The target is a putative zinc ribbon domain-containing protein: MTTICQSCGMPMSETVHFGTEPDGTVSEEYCTYCYQAGRFVDEGIRLPEKIAHNVRLAVSMGMPEIDARELAENTIPTLKRWLDQ

The starting binder is a nanobody (VHH): QLQLQESGPGLVKPSETLSLTCTVSGGSISSGNLIFGWIRQPPGKGLEWIGHIYSPGSALYNPSLENRVTISVDTSKNQFSLKLSSVTAADTAVYYCARGDVHDPSDTHRGQGTLVTVSS

Backbone model:
């Protein structure tokens, strides 16, 4: 079963993909790029900035901007981290 | 700075599997913020994104190819690979491997490319 990171939308299917809680246990919801020791690596970022970052990242890897924007805009706002923003 | 070099057969028969390897040098493929991917350019056409992988096993693929494509990482060889099954002449293209940085999208690099021709 493939889970997606509730911060950035990254698919997570292996333990190595998951971040860590403050006690060192595996996060069930967030990936290692976003979440370490119970804190977000990009703590303080706002939802529009996170969306823009994800778009730029996907475009840098060759995804057409239209597709990258659609993916980020349809996915990121639905994720748990961003629901109170 | 990391360097990327594509390698693999330049000629593949229709219905077979196209298999390419990208060798990473000048640094570790396991460096924490890096992502890796593949793009291609058919003759006379624009670039087409194939997919990218965040770390072993976590990939996004172009929906038009996703049922035929796999991207894999071999950290022991400092390499990542592309497999595209059931190829046709439409898959003839220059294939490029690429590297990005999760935390700095402006830090990106693409290999010099390798032509793969699908022909009988």
């Amino acid at each position: 079963m493939t889970t997606i990171c509730q911060s950035c939308g990254m698919p997570m299917s292996e333990t190595v993909h998951f971040g860590t809680e403050p006690d060192g246990t595996v996060s069930e919801e967030y990936c290692t790029y976003c979440y370490q020791a119970g804190r977000f690596v990009d703590e303080g970022i706002r939802l529009p900035e996170k969306i823009a970052h994800n778009v730029r990242l996907a475009v840098s890897m060759g995804m057409p901007e239209i597709d990258a924007r659609e993916l980020a805009e349809n996915t990121i706002p639905t994720l748990k981290r961003w629901l109170d923003q | 700075q990391l360097q990327l070099q594509e390698s693999g057969p330049g000629l593949v028969k229709p219905s077979e599997t196209l298999s390419l390897t990208c060798t990473v040098s000048g640094g570790s493929i396991s460096s924490g913020n890096l992502i890796f991917g593949w793009i291609r350019q058919p003759p006379g056409k624009g670039l087409e994104w194939i997919g990218h992988i965040y770390s072993p096993g976590s990939a996004l693929y172009n929906p038009s190819l996703e049922n035929r494509v796999t991207i894999s990482v071999d950290t022991s060889k400092n390499q990542f690979s592309l497999k595209l099954s059931s190829v046709t002449a439409a898959d003839t293209a220059v294939y490029y491997c690429a590297r990005g940085d999760v935390h700095d999208p402006s830090d990106t690099h693409r290999g010099q490319g390798t032509l793969v021709t699908v022909s009988s």

The site on the target combines strand residues Met10 and Pro11, helical residues including His17, His53, Arg56, Leu57, Ser60 and Met61, and loop residues including Tyr33, Gly62 and Met63. Numbering is sequential along each chain, with no antibody scheme.

At the start, the binder's CDR1 places Ile35 against target Leu57 and Met61, while framework Trp49 covers target Gly62 and Met63. In CDR2, His52 meets target Met61, Tyr54 meets target Met10 and Tyr33, and Pro56 and Ser58 reach target His17. In CDR3, Val102, Pro105 and Thr108 line the target from His53 to Ser60.

All structures here come from modelling, and the effects on binding are computed from them rather than measured. Each step changes the parent, meaning the best binder so far.

## Step 1: Ser55 and Ala98

What happens with Ser55 to Met in CDR2 and Ala98 to Trp in CDR3?

The variant is predicted to bind worse. In the parent, Ser55 only grazes target His17 and Tyr33, and Ala98 grazes target Met61. The larger side chains may not fit, but the variant has no reliable pose, and neither change can be singled out.

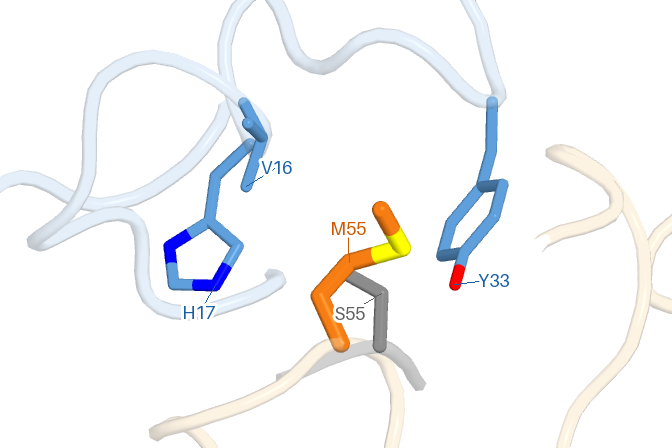
Ser55 to Met is shown with the old side chain gray, the new one orange, and target Val16, His17 and Tyr33 blue. The close-ups each come from a single predicted structure, whose polar contacts are dashed; the text counts only contacts that most of the models share.

## Step 2: Gly32

How does Gly32 to Val in CDR1 affect binding?

Predicted affinity is about the same, so the parent stays. Glycine hardly reaches target Tyr33, whereas valine forms a backbone hydrogen bond to it. That extra bond brings no evident advantage.

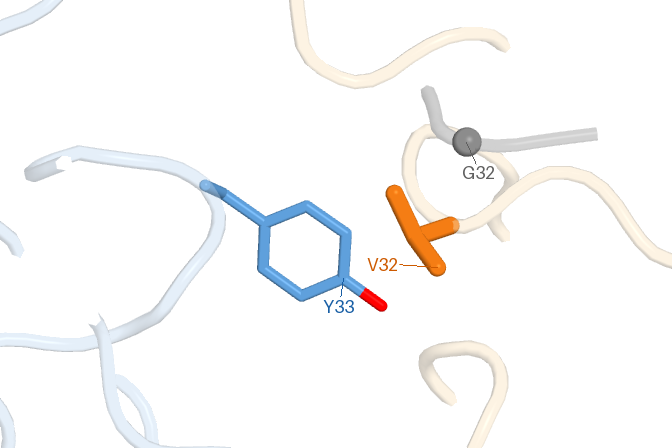
Gly32 to Val appears beside target Tyr33.

## Step 3: Leu60

What follows from Leu60 to Phe in CDR2?

The change is predicted to boost binding and is carried forward. Leucine only brushes target Leu71, but phenylalanine rests against target Pro11. Aromatic rings pair well with proline rings, which may explain the gain. Contacts also appear elsewhere: binder Asn33 meets target Tyr33, binder Tyr54 meets target Leu57, and the backbone of binder Pro56 hydrogen-bonds to target Tyr33.

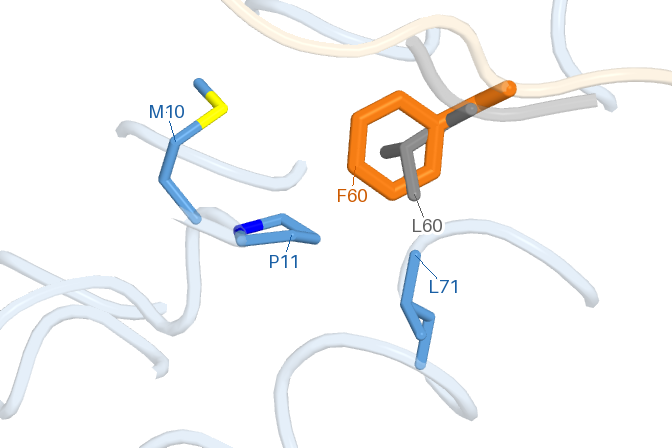
Leu60 to Phe is drawn with target Met10, Pro11 and Leu71.

## Step 4: Val102

How does Val102 to Thr in CDR3 fare?

Predicted binding is weaker. Threonine keeps valine's packing against target Tyr33 and its backbone hydrogen bond to target His53, and even reaches target Leu57. However, binder His103 loses its packing with target Tyr33, as does binder Thr108 with target Ser60. A hydroxyl may suit these hydrophobic neighbors less than the methyl it replaces.

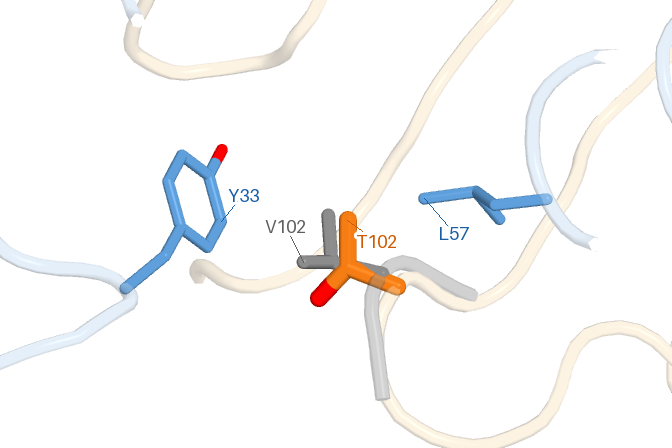
Val102 to Thr is shown near target Tyr33 and Leu57.

## Step 5: Ile35 and Gly57

What comes of pairing Ile35 to Glu in CDR1 with Gly57 to Leu in CDR2?

Predicted affinity is far lower, and no dependable pose emerges. Ile35 normally lies against target Leu57 and Met61, while binder Gly57 skims target Met10 and His17. Burying a charge against nonpolar side chains is probably costly, though the added leucine could also crowd CDR2.

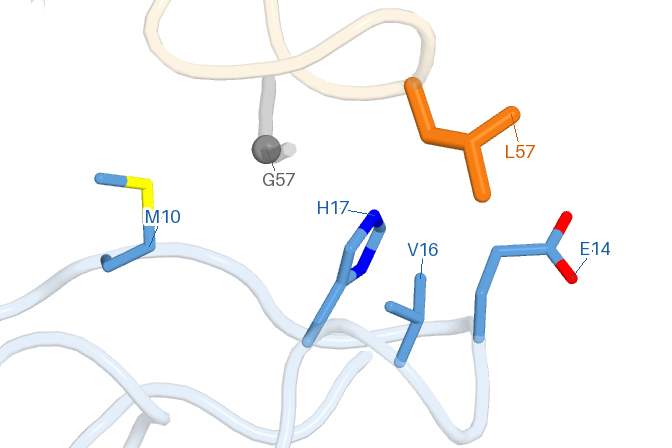
Gly57 to Leu is laid onto the parent's pose, with target Met10, Glu14, Val16 and His17.

## Step 6: His52 and Pro105

What is the effect of His52 to Phe in CDR2 together with Pro105 to Tyr in CDR3?

The pair is strongly disfavored by the calculation. In the parent, His52 contacts target Met61, and Pro105 nestles against target His53, Arg56 and Leu57. The variant cannot be placed with confidence. Tyrosine may be too bulky for proline's spot, or histidine's polar ring may matter.

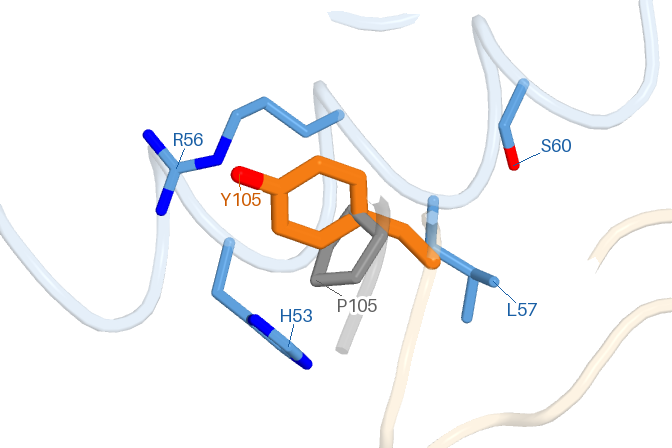
Pro105 to Tyr appears with target His53, Arg56, Leu57 and Ser60.

## Step 7: Gly100

What does Gly100 to Glu in CDR3 do?

It is predicted to diminish binding greatly. Glycine makes only glancing contact with target Met61, and the variant yields no trustworthy pose. The position may lack room for a charged side chain, or the loop may need glycine's backbone freedom.

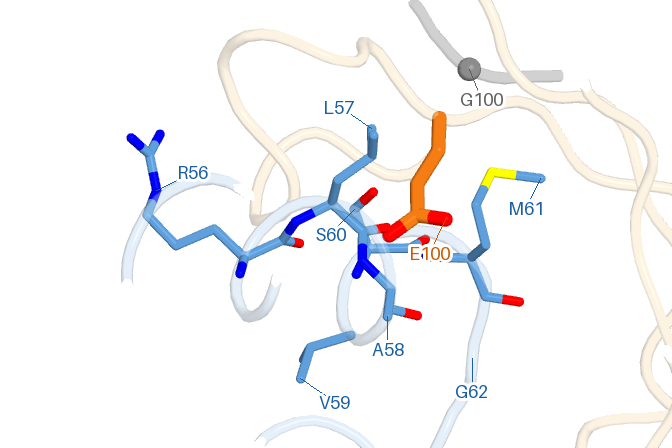
Gly100 to Glu is laid onto the parent's pose beside target residues Arg56 through Gly62.

## Step 8: Gly37

How does the binder respond to Gly37 to Val in CDR1?

It is predicted to bind far worse. This glycine also lies just within reach of target Met61, and with valine the binding arrangement becomes uncertain. A branched side chain plausibly takes up space that the methionine or nearby binder residues need.

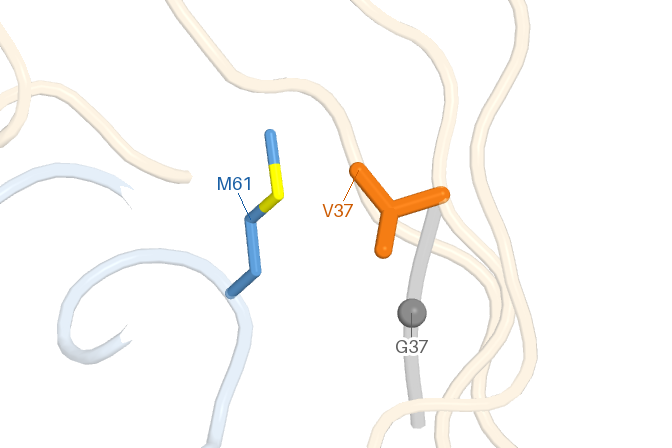
Gly37 to Val is drawn next to target Met61.

## Step 9: Val102

What results from Val102 to Ser in CDR3?

Predicted affinity is lower. Serine retains the contact with target Tyr33 and the backbone hydrogen bond to target His53. Elsewhere, packing is lost between binder Ile39 and target Gly62, and between binder His103 and target Tyr33. The smaller, polar residue may support the loop less well.

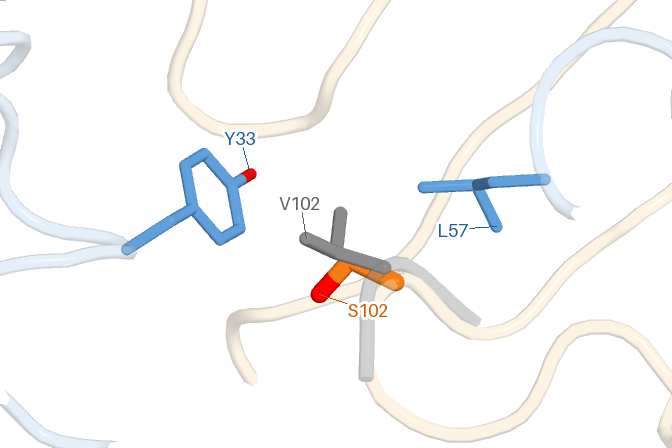
Val102 to Ser appears near target Tyr33 and Leu57.

## Step 10: Val102

How does Val102 to Met compare with the parent?

The calculation disfavors it. Methionine preserves valine's contacts with target Tyr33 and His53, but binder Asn33 no longer lies against target Tyr33, nor binder Tyr54 against target Leu57. Since threonine, serine and methionine all fall short, valine's compact shape probably matters along with its nonpolar character.

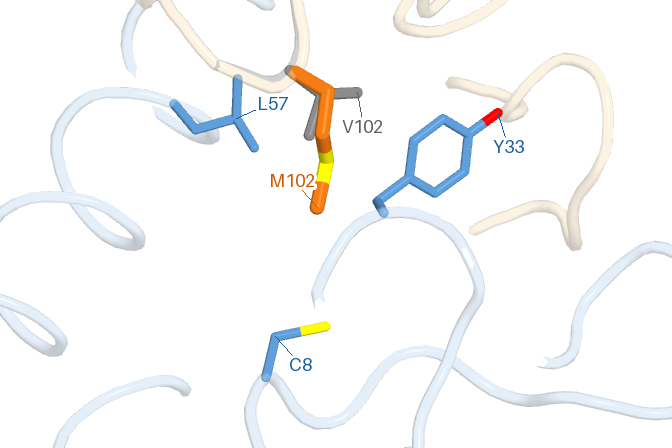
Val102 to Met is shown with target Cys8, Tyr33 and Leu57.

## Step 11: Arg99 and Pro105

What happens when CDR3 takes both Arg99 to Tyr and Pro105 to Asn?

Predicted binding is much weaker. Either residue at position 99 scarcely contacts target Met61. Asn105 keeps proline's contacts with target Arg56 and Leu57 but loses target His53, and binder Ile39 loses its packing with target Gly62. Proline's rigidity may help shape the loop, although its replacement is not tested alone.

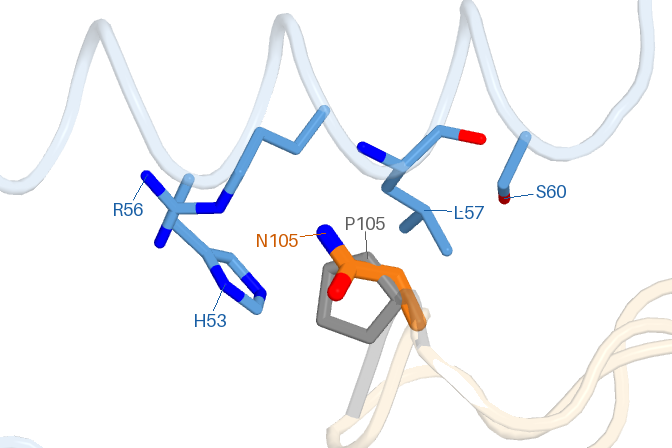
Pro105 to Asn is drawn with target His53, Arg56, Leu57 and Ser60.

## Step 12: Ile35

What is the outcome of Ile35 to Asn in CDR1?

The change is predicted to diminish binding. Isoleucine spans target Leu57 and Met61, whereas asparagine reaches only the methionine. This single change suggests that the patch prefers a hydrophobic partner, consistent with the glutamate variant in step 5.

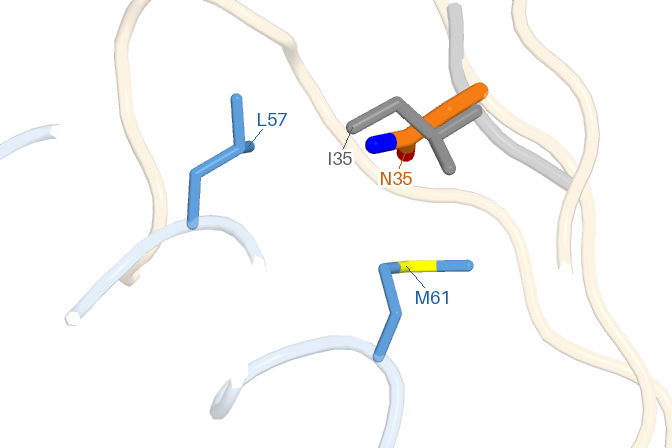
Ile35 to Asn appears beside target Leu57 and Met61.

## Step 13: Asn33 and Ser58

How do Asn33 to Asp in CDR1 and Ser58 to Val in CDR2 fare together?

The pair is favored by the calculation, and both changes enter the parent. Aspartate contacts target Tyr33, as asparagine does. Valine stays against target Pro11 but gives up serine's hydrogen bond to that residue's backbone, and binder His103 loses its packing with target Tyr33. A nonpolar neighbor may suit the proline, but the contacts neither explain the gain nor show which change supplies it.

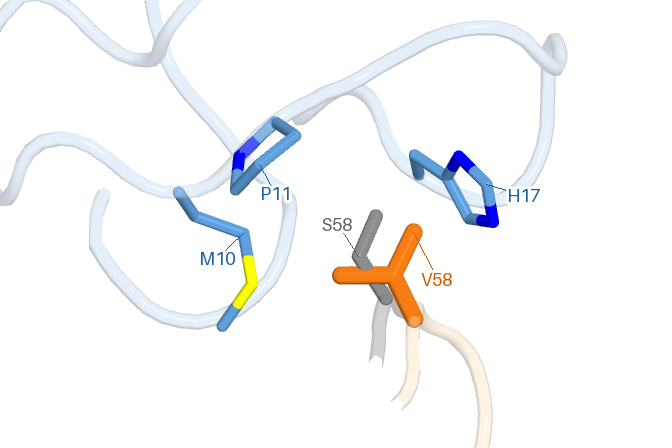
Ser58 to Val is shown with target Met10, Pro11 and His17.

## Step 14: Tyr54

What does Tyr54 to Val in CDR2 mean for binding?

Predicted affinity is far lower. The parent's tyrosine bridges target Met10 and Tyr33, and the variant has no convincing pose. Valine is probably too short to replace a broad ring lying against both a methionine and another aromatic residue.

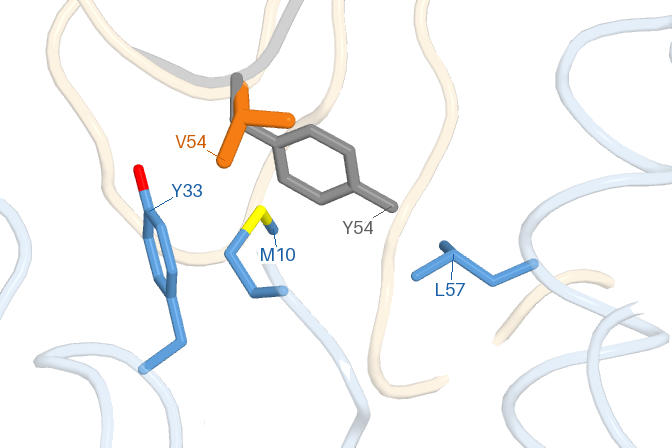
Tyr54 to Val is laid onto the parent's pose, with target Met10, Tyr33 and Leu57.

## Step 15: Pro56

What comes of Pro56 to Ile in CDR2?

The variant is predicted to bind better and becomes the parent. Proline touches target Val16 and makes a backbone hydrogen bond to target Tyr33. Isoleucine instead bonds through its backbone to target His17 and lies against target His17, Thr32 and Tyr33.

Nearby, binder Gly32 gains a backbone hydrogen bond to target Tyr33, and binder Val58 reaches target Met10 and His17. Binder Asp33 loses its packing and Ser55 its backbone bond with target Tyr33, while binder Thr108 loses a hydrogen bond to target Ser60. The broader CDR2 packing seems to outweigh these losses.

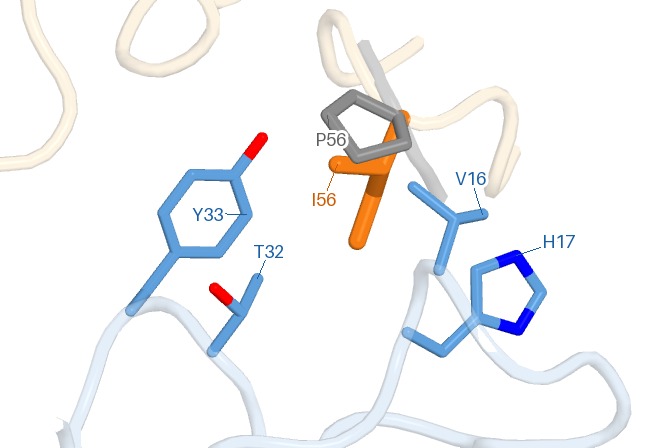
Pro56 to Ile is drawn with target Val16, His17, Thr32 and Tyr33.

## Step 16: Ile35 and Ile56

What follows from Ile35 to Lys in CDR1 plus Ile56 to Trp in CDR2?

Predicted binding is far weaker, with no reliable placement. The changes remove one isoleucine from target Leu57 and Met61, and another from target His17, Thr32 and Tyr33. A poor fit for lysine would match the other polar replacements at position 35, but tryptophan's bulk may contribute too.

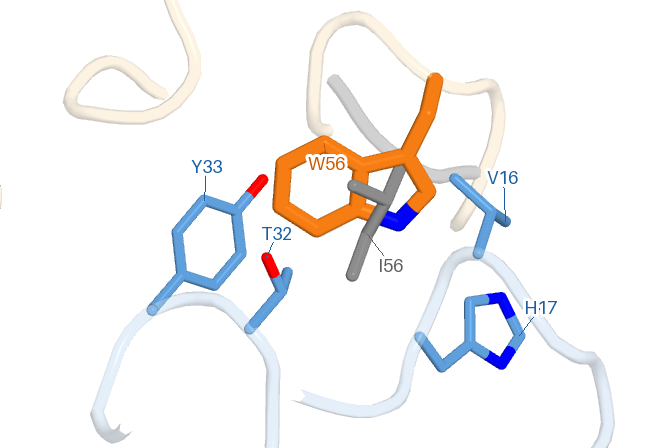
Ile56 to Trp is laid onto the parent's pose near target Val16, His17, Thr32 and Tyr33.

## Step 17: Phe36

How does Phe36 to Tyr in CDR1 turn out?

Predicted binding is essentially unchanged, and the parent is kept. Both rings only skirt target Met61. Target Tyr33 gains packing from binder Asp33 and hydrogen bonds from binder Ser55 but loses its bond with binder Gly32, while binder Ile56 slips off target Thr32. These shifts may cancel out.

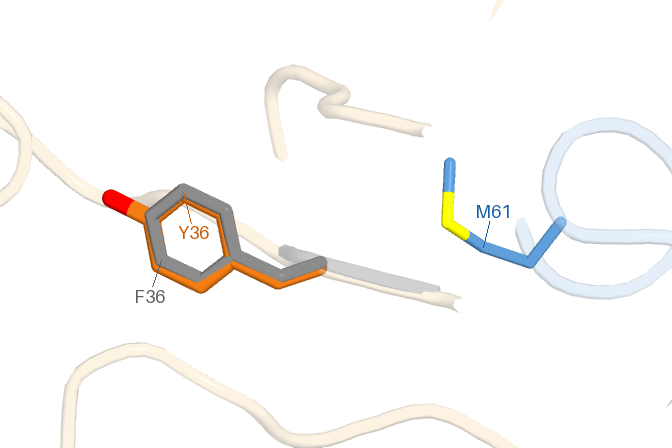
Phe36 to Tyr appears with target Met61.

## What this target wants

The best design comes from step 15 and carries Asn33 to Asp, Pro56 to Ile, Ser58 to Val and Leu60 to Phe. It is predicted to bind far better than the starting nanobody, with a confidently modelled interface.

Its sequence is: QLQLQESGPGLVKPSETLSLTCTVSGGSISSGDLIFGWIRQPPGKGLEWIGHIYSIGVAFYNPSLENRVTISVDTSKNQFSLKLSSVTAADTAVYYCARGDVHDPSDTHRGQGTLVTVSS

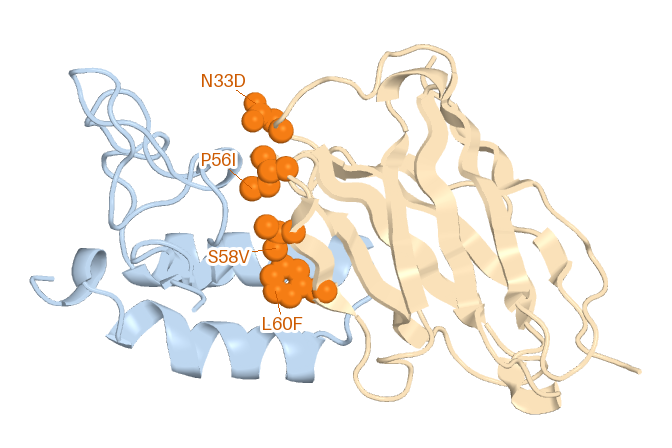
The final complex shows the target in pale blue and the binder in pale orange, with side chains that differ from the start as orange spheres.

The predictions favor a largely hydrophobic binding face. In CDR2, that means aromatic Tyr54 against target Met10, Tyr33 and Leu57, branched Ile56 against target His17, Thr32 and Tyr33, and aromatic Phe60 on target Pro11. Binder Val58 and Asp33 are supported only as a pair.

Around target Leu57 and Met61, they favor nonpolar Ile35, with binder Ile39, Trp49, His52 and Ala98 completing the cover from target Met61 to Met63. In CDR3, compact Val102 is preferred, and both variants lacking Pro105 are strongly disfavored, though each has a second change.

The calculations argue against polar or charged residues at binder position 35, polar or longer ones at 102, and a small replacement for Tyr54. They also favor keeping binder Gly37 and Gly100, where slight contact with the target need not mean there is room to spare.